Interviewer: The target is a nucleotidyltransferase domain-containing protein from unclassified Nitrospira, and the binder is an antibody Fv, each chain numbered sequentially from its first residue.

Target: MKNSPWPTEETMMLDHGLSEHQLQVIKETLERFAPAVESVSVFGSRATGAYKSYSDIDLVLYGDLDEETIDRLWTCFQESNLPYKVDIAAYNLVKHPPLKEHIDRFAKPLFLK

Starting binder, VH and VL: VH: EVKLVESEGGLVQPGSSMKFSCTASGFTFSTSWMAWVRQVPGKGLEWVANISGSGSTTDYLDSLKSRFIISRDNAKNILYLQMSSLKSEDTATYYCARLAYFIPFDYWGQGTTLTVSS VL: DIVMTQSQKFMSTSVGDRVSVTCKASQNIRNFLAWYQQKPGQSPKALIYSASRRASGVPDRFTGSGSGTDFTLTINNVQSEDLAYFCQQSYSPYYTFGGGTKLEIK

Predicted starting complex, target first:
Amino acid sequence: MKNSPWPTEETMMLDHGLSEHQLQVIKETLERFAPAVESVSVFGSRATGAYKSYSDIDLVLYGDLDEETIDRLWTCFQESNLPYKVDIAAYNLVKHPPLKEHIDRFAKPLFLK
Amino acid sequence: EVKLVESEGGLVQPGSSMKFSCTASGFTFSTSWMAWVRQVPGKGLEWVANISGSGSTTDYLDSLKSRFIISRDNAKNILYLQMSSLKSEDTATYYCARLAYFIPFDYWGQGTTLTVSS
Amino acid sequence: DIVMTQSQKFMSTSVGDRVSVTCKASQNIRNFLAWYQQKPGQSPKALIYSASRRASGVPDRFTGSGSGTDFTLTINNVQSEDLAYFCQQSYSPYYTFGGGTKLEIK
């Protein structure tokens, strides 16, 4: 049997270009300030593989989220030590059809369960 | 190279109908949301309608939905706007535009002018 | 309907100046805000999206800022042509534009 870096199931690691430390900062910020978040995915260039080293981090958050929670998270990420700009969207609040379609088709879970 | 080219405009009387077309090239038309936006003299830019890549979903400015129909022909890469019961307030330059997920109207045609005057 | 207000319709400035164009939304639209530039006799061109991100090929002298209801397009090193700038929200699928701000160079 060949030794493949590509498993036969959906166990492939997403290449979003973020370090474990950066992922941990994102996870801790969400856990502390947005407990209603059920899951988080990356979308945009980091989901499609078209990112550059300086690309923004585009996160979509799933759960019953309100505008107040998103405003608070936005502030927390703007004040964080992450080296990239973090943009967040709450899936239940996205109304722009091309964005919703992009998220539905291309968003990838940021954290494995 | 994304390119959008609208059909020739015109001068029509109130109550008339008119259909604009927009020929698209340089991108995969059949999977792209498309829109019409008009620029009304003295009022600026106003979104008219959009349509999904397949054509299965359309949305309209509420005041126009009874008179305007957006459609597409994916085999020919053409976007359409059918306008009926035209009024003087429909006088504008009409733009064909691509509607993208980050940049809403990321590419625009050159525009075509409709004048509705008695 | 989300009303986008650009309170200054005209702004006088000089080549090389720094200018700030403002846009106010009638409700919180987060960062779903784009800026467009329109030259006389031409169609609009996308300049800024997501409130602060530059579209491809847009020079660094254009900077977008703000979130929620108050947004600013800052133009450094103003060039020598009369240009119009429009904001536009995509928070709602019923997209609306600001009335526009025209720079008058003199």

All structures and effects discussed here are computed, not measured: each effect is read from how a structure prediction model rates the interface, so real binding remains unknown. The first round pairs VH Tyr101 to Phe, in CDR-H3, with VL Asn28 to Tyr, in CDR-L1. What happens?

Designer: Together they are expected to hurt, so the start remains the running best. Before the edits, VH Tyr101 packs against the target's Pro98, Leu99 and His102, while VL Asn28 hydrogen-bonds to the target's Asp71. Afterwards neither new side chain is placed with confidence. Exchanging a small polar group for a bulky ring beside Asp71 may contribute, but the pair can't be separated.

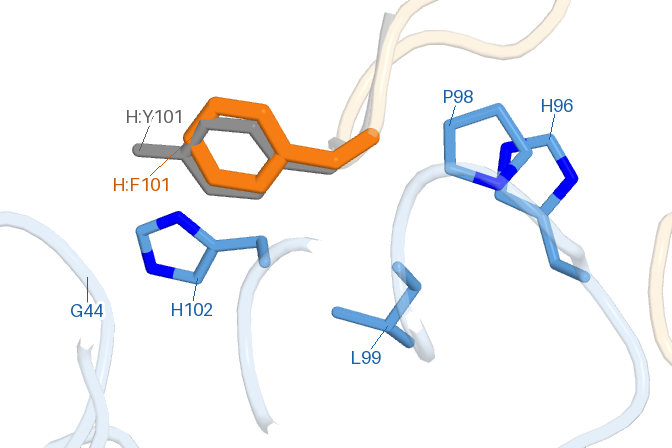
VH Tyr101 to Phe, old side chain in gray and new one in orange, with the target's Gly44, His96, Pro98, Leu99 and His102 in blue. Only one of the repeated predictions is pictured each time, with dashes for its possible hydrogen bonds; the text goes by what most predictions agree on, which may be fewer bonds.

Interviewer: The next round keeps to CDR-H3, with VH Tyr101 to Pro and VH Phe102 to Leu. How does that pair fare?

Designer: It is expected to help greatly, and it becomes the running best. Pro101 keeps the packing on the target's Pro98, Leu99 and His102, and its backbone adds a hydrogen bond to His96. Leu102 gives up Phe102's packing on the target's Phe43, Gly44 and Asp58, and only grazes Phe43 and Leu99. Proline's stiffness may help hold the loop in place, though no round tests either edit alone.

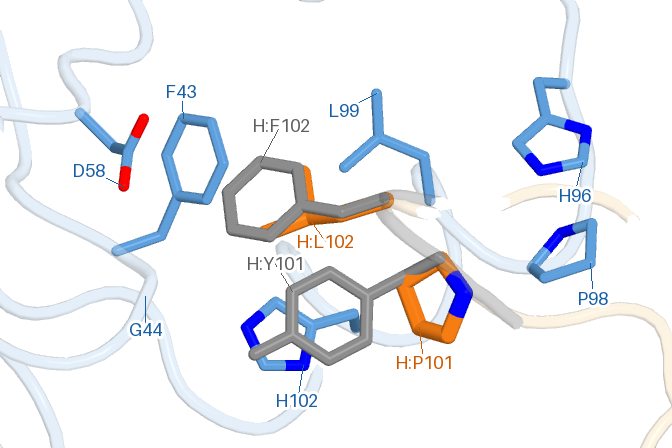
VH Tyr101 to Pro and Phe102 to Leu, with the target's Phe43, Gly44, Asp58, His96, Pro98, Leu99 and His102.

Interviewer: Next door, VH Ala100 to Gly removes a single methyl group. Does the model notice?

Designer: Hardly: the edit is expected to make little difference, and the running best stays. Residue 100 meets the target's His96 through its backbone, and that hydrogen bond survives. The neighbouring Pro101 does lose its packing on the target's Pro98 and Leu99, yet the prediction barely moves. The methyl group itself seems to matter little.

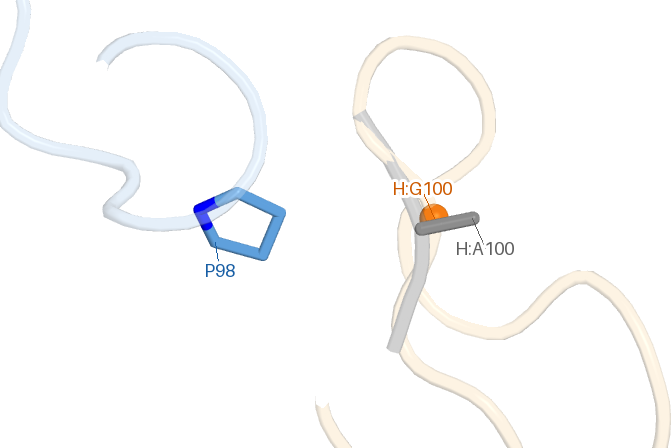
VH Ala100 to Gly, with the target's Pro98.

Interviewer: This round edits both chains: VH Pro104 to Phe, late in CDR-H3, and VL Ser52 to Thr, in CDR-L2. What is the verdict?

Designer: The combination is expected to hurt badly, so neither edit is kept. In the running best both residues make only light contact, Pro104 with the target's His96 and Ser52 with its Lys85. After the edits, neither is confidently positioned. Phenylalanine is much bulkier and more flexible than proline, which may disturb the loop, but the round doesn't show which edit is responsible.

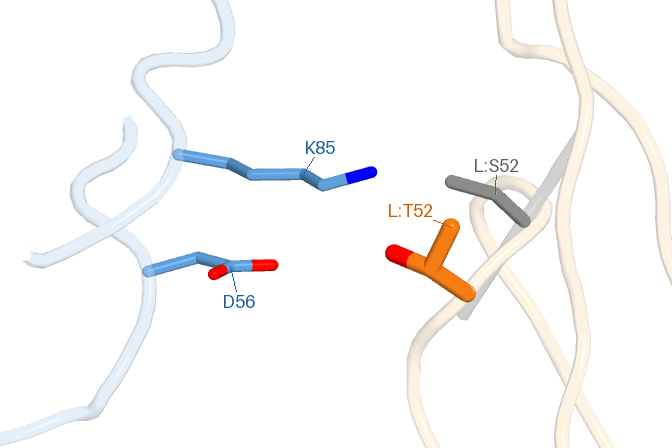
VL Ser52 to Thr, with the target's Asp56 and Lys85.

Interviewer: Now two light-chain edits, VL Asn28 to His in CDR-L1 and VL Pro93 to Glu in CDR-L3. Glutamate would face a lysine. Does the charge pay off?

Designer: No benefit shows: the pair is expected to be roughly neutral, and the running best is unchanged. Asn28's hydrogen bond to the target's Asp71 disappears, with His28 finding no lasting contact. Glu93 touches the target's Lys95 only lightly, where Pro93 packs against it, and VH Leu99 loses its packing on His96. Opposite charges alone don't appear to guarantee a firm contact. One edit could also be masking the other.

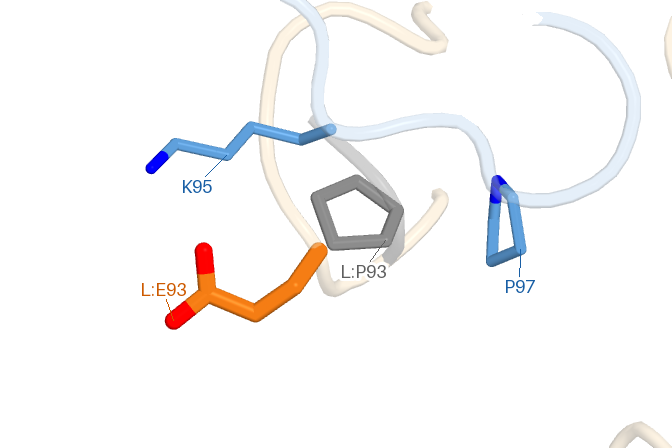
VL Pro93 to Glu, with the target's Lys95 and Pro97.

Interviewer: Back to VH position 100, this time Ala100 to Arg. What does a long, charged side chain do there?

Designer: It is expected to hurt severely, and alanine stays. The backbone hydrogen bond to the target's His96 is still present, so the listed contacts don't explain the drop. A plausible reading is that there is little room here for a large side chain, which would also fit the easy acceptance of glycine.

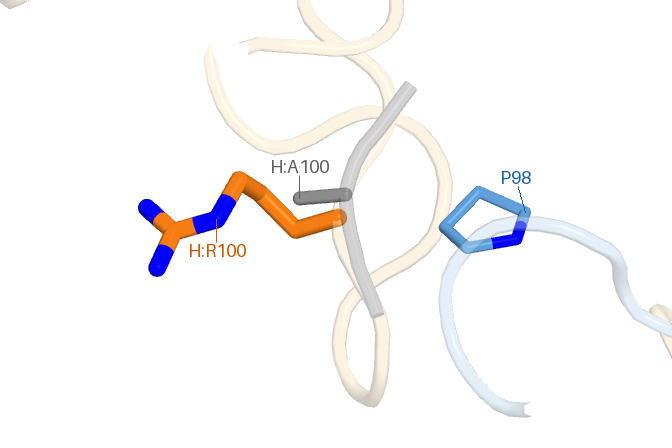
VH Ala100 to Arg, with the target's Pro98.

Interviewer: The next round brings in charge twice: VH Leu102 to Arg in CDR-H3 and VL Asn28 to Glu in CDR-L1. How do they do?

Designer: Badly. The two are expected to hurt a great deal, and the running best holds. Leu102 lightly touches the target's Phe43 and Leu99, and Asn28 hydrogen-bonds to its Asp71; neither replacement is placed reliably. Charge may be the trouble in both spots, with arginine set near greasy side chains and glutamate facing an aspartate of like charge. The blame can't be divided between them.

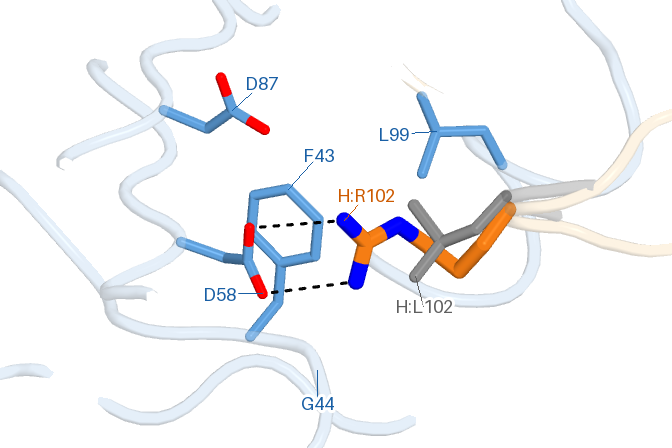
VH Leu102 to Arg, with the target's Phe43, Gly44, Asp58, Asp87 and Leu99.

Interviewer: VH Leu99 to Ile is a subtle swap in CDR-H3. It comes with VL Ser50 to Arg in CDR-L2. What follows?

Designer: A large loss is expected, and both edits are dropped. Leu99 packs on the target's His96 and Pro98, while Ser50 just brushes its Asp87. Neither new residue gets a trustworthy position. Isoleucine is as greasy as leucine but differently branched, so shape could matter at 99. Still, arginine's much greater size at 50 could equally be the cause.

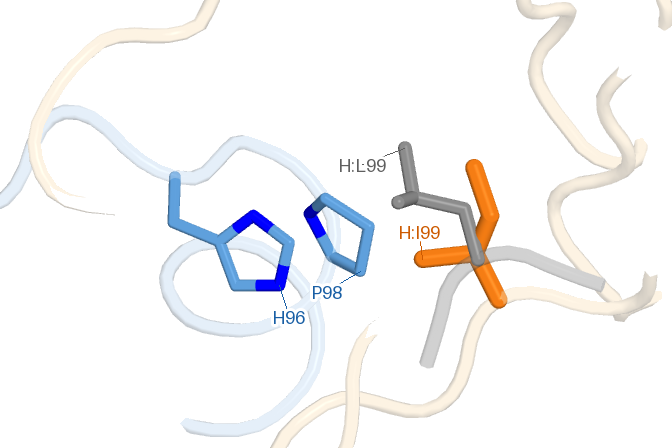
VH Leu99 to Ile, with the target's His96 and Pro98.

Interviewer: A single edit now: VL Ser90 to Lys, in CDR-L3. Does a longer reach help?

Designer: It is expected to hurt, even though the reach does produce contact. Ser90 only skims the target's His96, whereas Lys90 packs against it. Placing a long, charged side chain where a small one sits may cost more than the added contact returns. The running best keeps its serine.

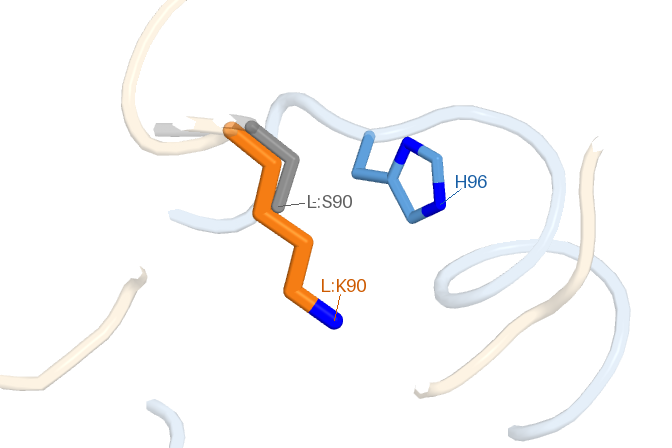
VL Ser90 to Lys, with the target's His96.

Interviewer: Further along the same loop is VL Tyr94 to Pro. Tyr94 has no steady contact with the target. Can such an edit matter?

Designer: Yes, it is expected to help, and it joins the running best. Pro94 doesn't touch the target steadily either. What changes is nearby: VL Ser92 now packs on the target's Lys95. The likeliest explanation is indirect, with proline restricting the backbone and favouring a loop shape that suits the interface.

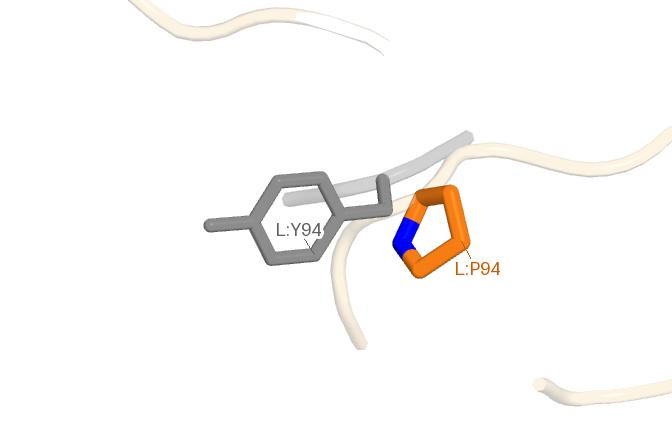
VL Tyr94 to Pro; no target residue is close enough to be drawn.

Interviewer: Two more CDR-L3 edits arrive together: VL Ser90 to Leu and VL Tyr95 to Phe. What do they do to the running best?

Designer: They are expected to hurt strongly, so it stands. Leu90 touches the target's His96 as lightly as Ser90 does. Phe95 still packs on His96 but loses Tyr95's hydrogen bond to it. Elsewhere, VH Pro101 no longer packs on the target's Leu99, nor VL Ser92 on its Lys95. The missing hydroxyl is a reasonable suspect, although this round alone can't convict it.

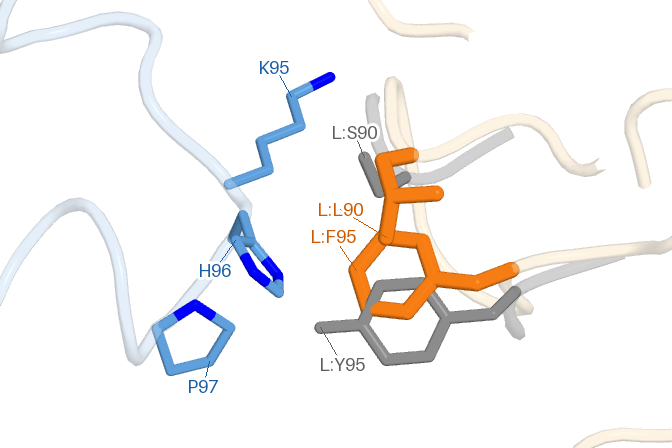
VL Tyr95 to Phe and Ser90 to Leu, with the target's Lys95, His96 and Pro97.

Interviewer: Next, VL Phe32 to Ile in CDR-L1 is combined with VL Ser92 to Arg in CDR-L3. What is the balance?

Designer: Close to even: little change is expected, and the running best stays put. Phe32 packs on the target's Leu99, and Ile32 has no steady contact there. Arg92 still packs on the target's Lys95, as Ser92 does, despite the like charges. Perhaps the Phe32 contact is dispensable, or perhaps the two edits offset each other.

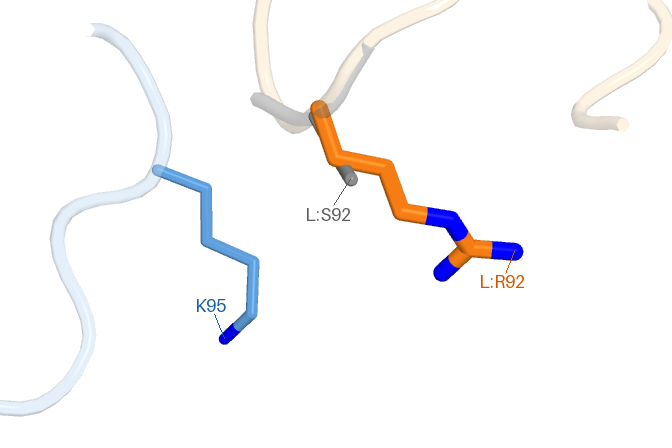
VL Ser92 to Arg, with the target's Lys95.

Interviewer: VH position 100 returns with Ala100 to Ile, which is greasy rather than charged. Is that easier to accommodate?

Designer: No, it is expected to hurt badly, and the edit is rejected. Here the backbone hydrogen bond to the target's His96 is lost, leaving Ile100 with faint contact to His96 and Pro98. VH Leu99 also stops packing on His96. With glycine tolerated and both arginine and isoleucine costly, size looks like the common problem.

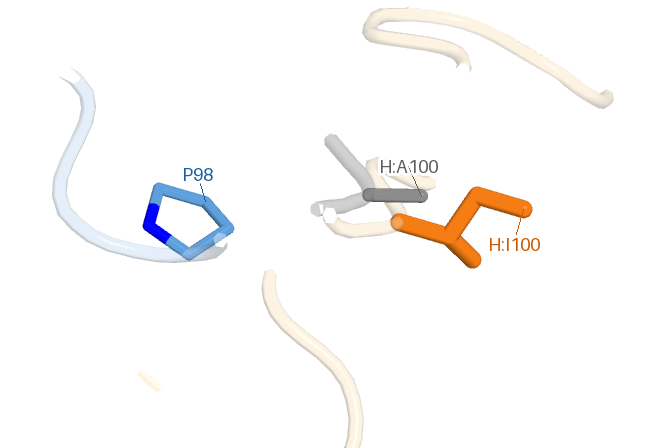
VH Ala100 to Ile, with the target's Pro98.

Interviewer: This round joins VH Leu102 to Ile with another appearance of VL Tyr95 to Phe. How does it come out?

Designer: It is expected to be strongly harmful, and neither edit is retained. Ile102 merely grazes the target's Gly44, instead of Phe43 and Leu99 as Leu102 does. Phe95 again keeps its packing on His96 without the hydrogen bond, and VL Ser92 loses Lys95. Losing tyrosine's polar group may weigh most, but Leu102 is altered too.

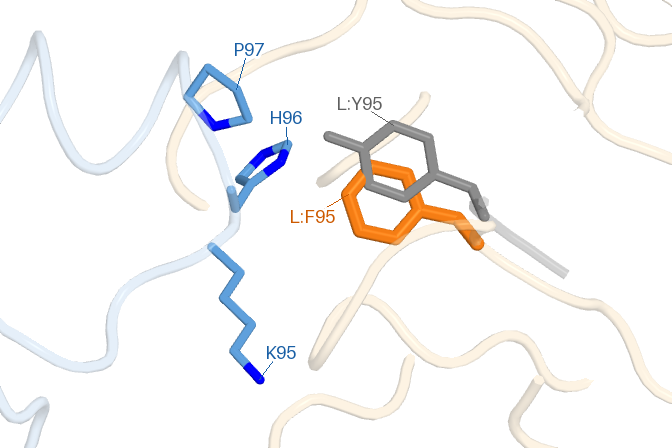
VL Tyr95 to Phe, with the target's Lys95, His96 and Pro97.

Interviewer: Then take VL Tyr95 to Phe by itself. What does it show?

Designer: On its own it is still expected to hurt greatly, so tyrosine stays. The ring keeps packing on the target's His96, but the hydrogen bond goes. VH Leu99 also loses His96, and VL Ser92 and Pro93 both lose Lys95. Since only the hydroxyl is removed, its polar contact appears to be important. This edit alone is enough for a large predicted loss, though what its partners add in the earlier rounds stays open.

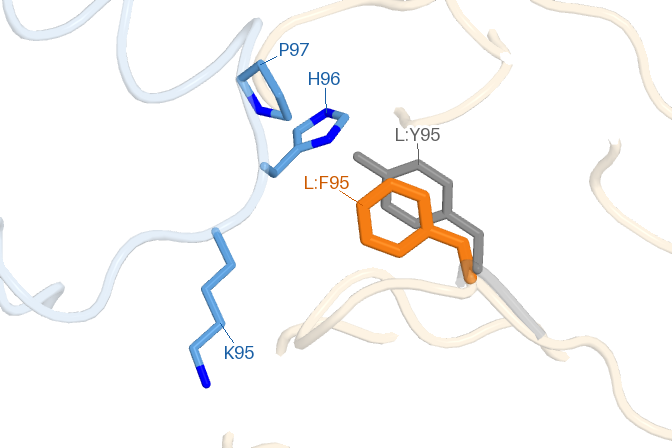
VL Tyr95 to Phe as a single edit, with the target's Lys95, His96 and Pro97.

Interviewer: Where does the running best end up?

Designer: The overall best is the start plus three edits: VH Tyr101 to Pro, VH Phe102 to Leu and VL Tyr94 to Pro. It is predicted to be far better than the start.

Final binder, VH and VL: VH: EVKLVESEGGLVQPGSSMKFSCTASGFTFSTSWMAWVRQVPGKGLEWVANISGSGSTTDYLDSLKSRFIISRDNAKNILYLQMSSLKSEDTATYYCARLAPLIPFDYWGQGTTLTVSS VL: DIVMTQSQKFMSTSVGDRVSVTCKASQNIRNFLAWYQQKPGQSPKALIYSASRRASGVPDRFTGSGSGTDFTLTINNVQSEDLAYFCQQSYSPPYTFGGGTKLEIK

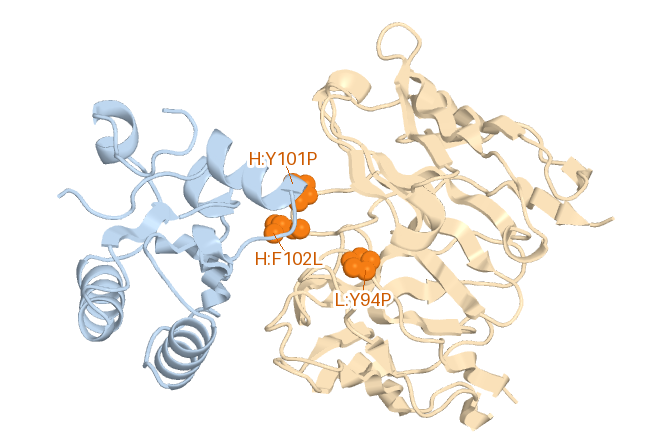
The whole final complex, target in pale blue and binder in pale orange, with the side chains that differ from the start as orange spheres.

Interviewer: So what does this target want from a binder?

Designer: The predictions favor a close fit around the target's Lys95, His96, Pro98 and Leu99. VL Tyr95 needs both its ring and its hydroxyl. VH position 100 wants something small, alanine or glycine, with its backbone near His96. VH Leu99 packs well as leucine, though isoleucine is only tried alongside another edit. Proline at VH 101 and leucine at VH 102 are favored as a pair, and proline at VL 94 is favored even without touching the target.

Elsewhere, the final model has VL Arg53 forming salt bridges with the target's Asp56, Asp58 and Asp87, and VH Trp33 packing on Pro97 and Pro98 while hydrogen-bonding to Glu101. Both look worth keeping, but no round tests them.

What to avoid is bulk at VH 100, lysine at VL 90 and the loss of Tyr95's hydroxyl. Charge at VH 102 or VL 28 is a doubtful bet, since the round with arginine and glutamate there fares badly as a pair. And extra contact isn't a goal in itself: Lys90 gains some and is still expected to hurt.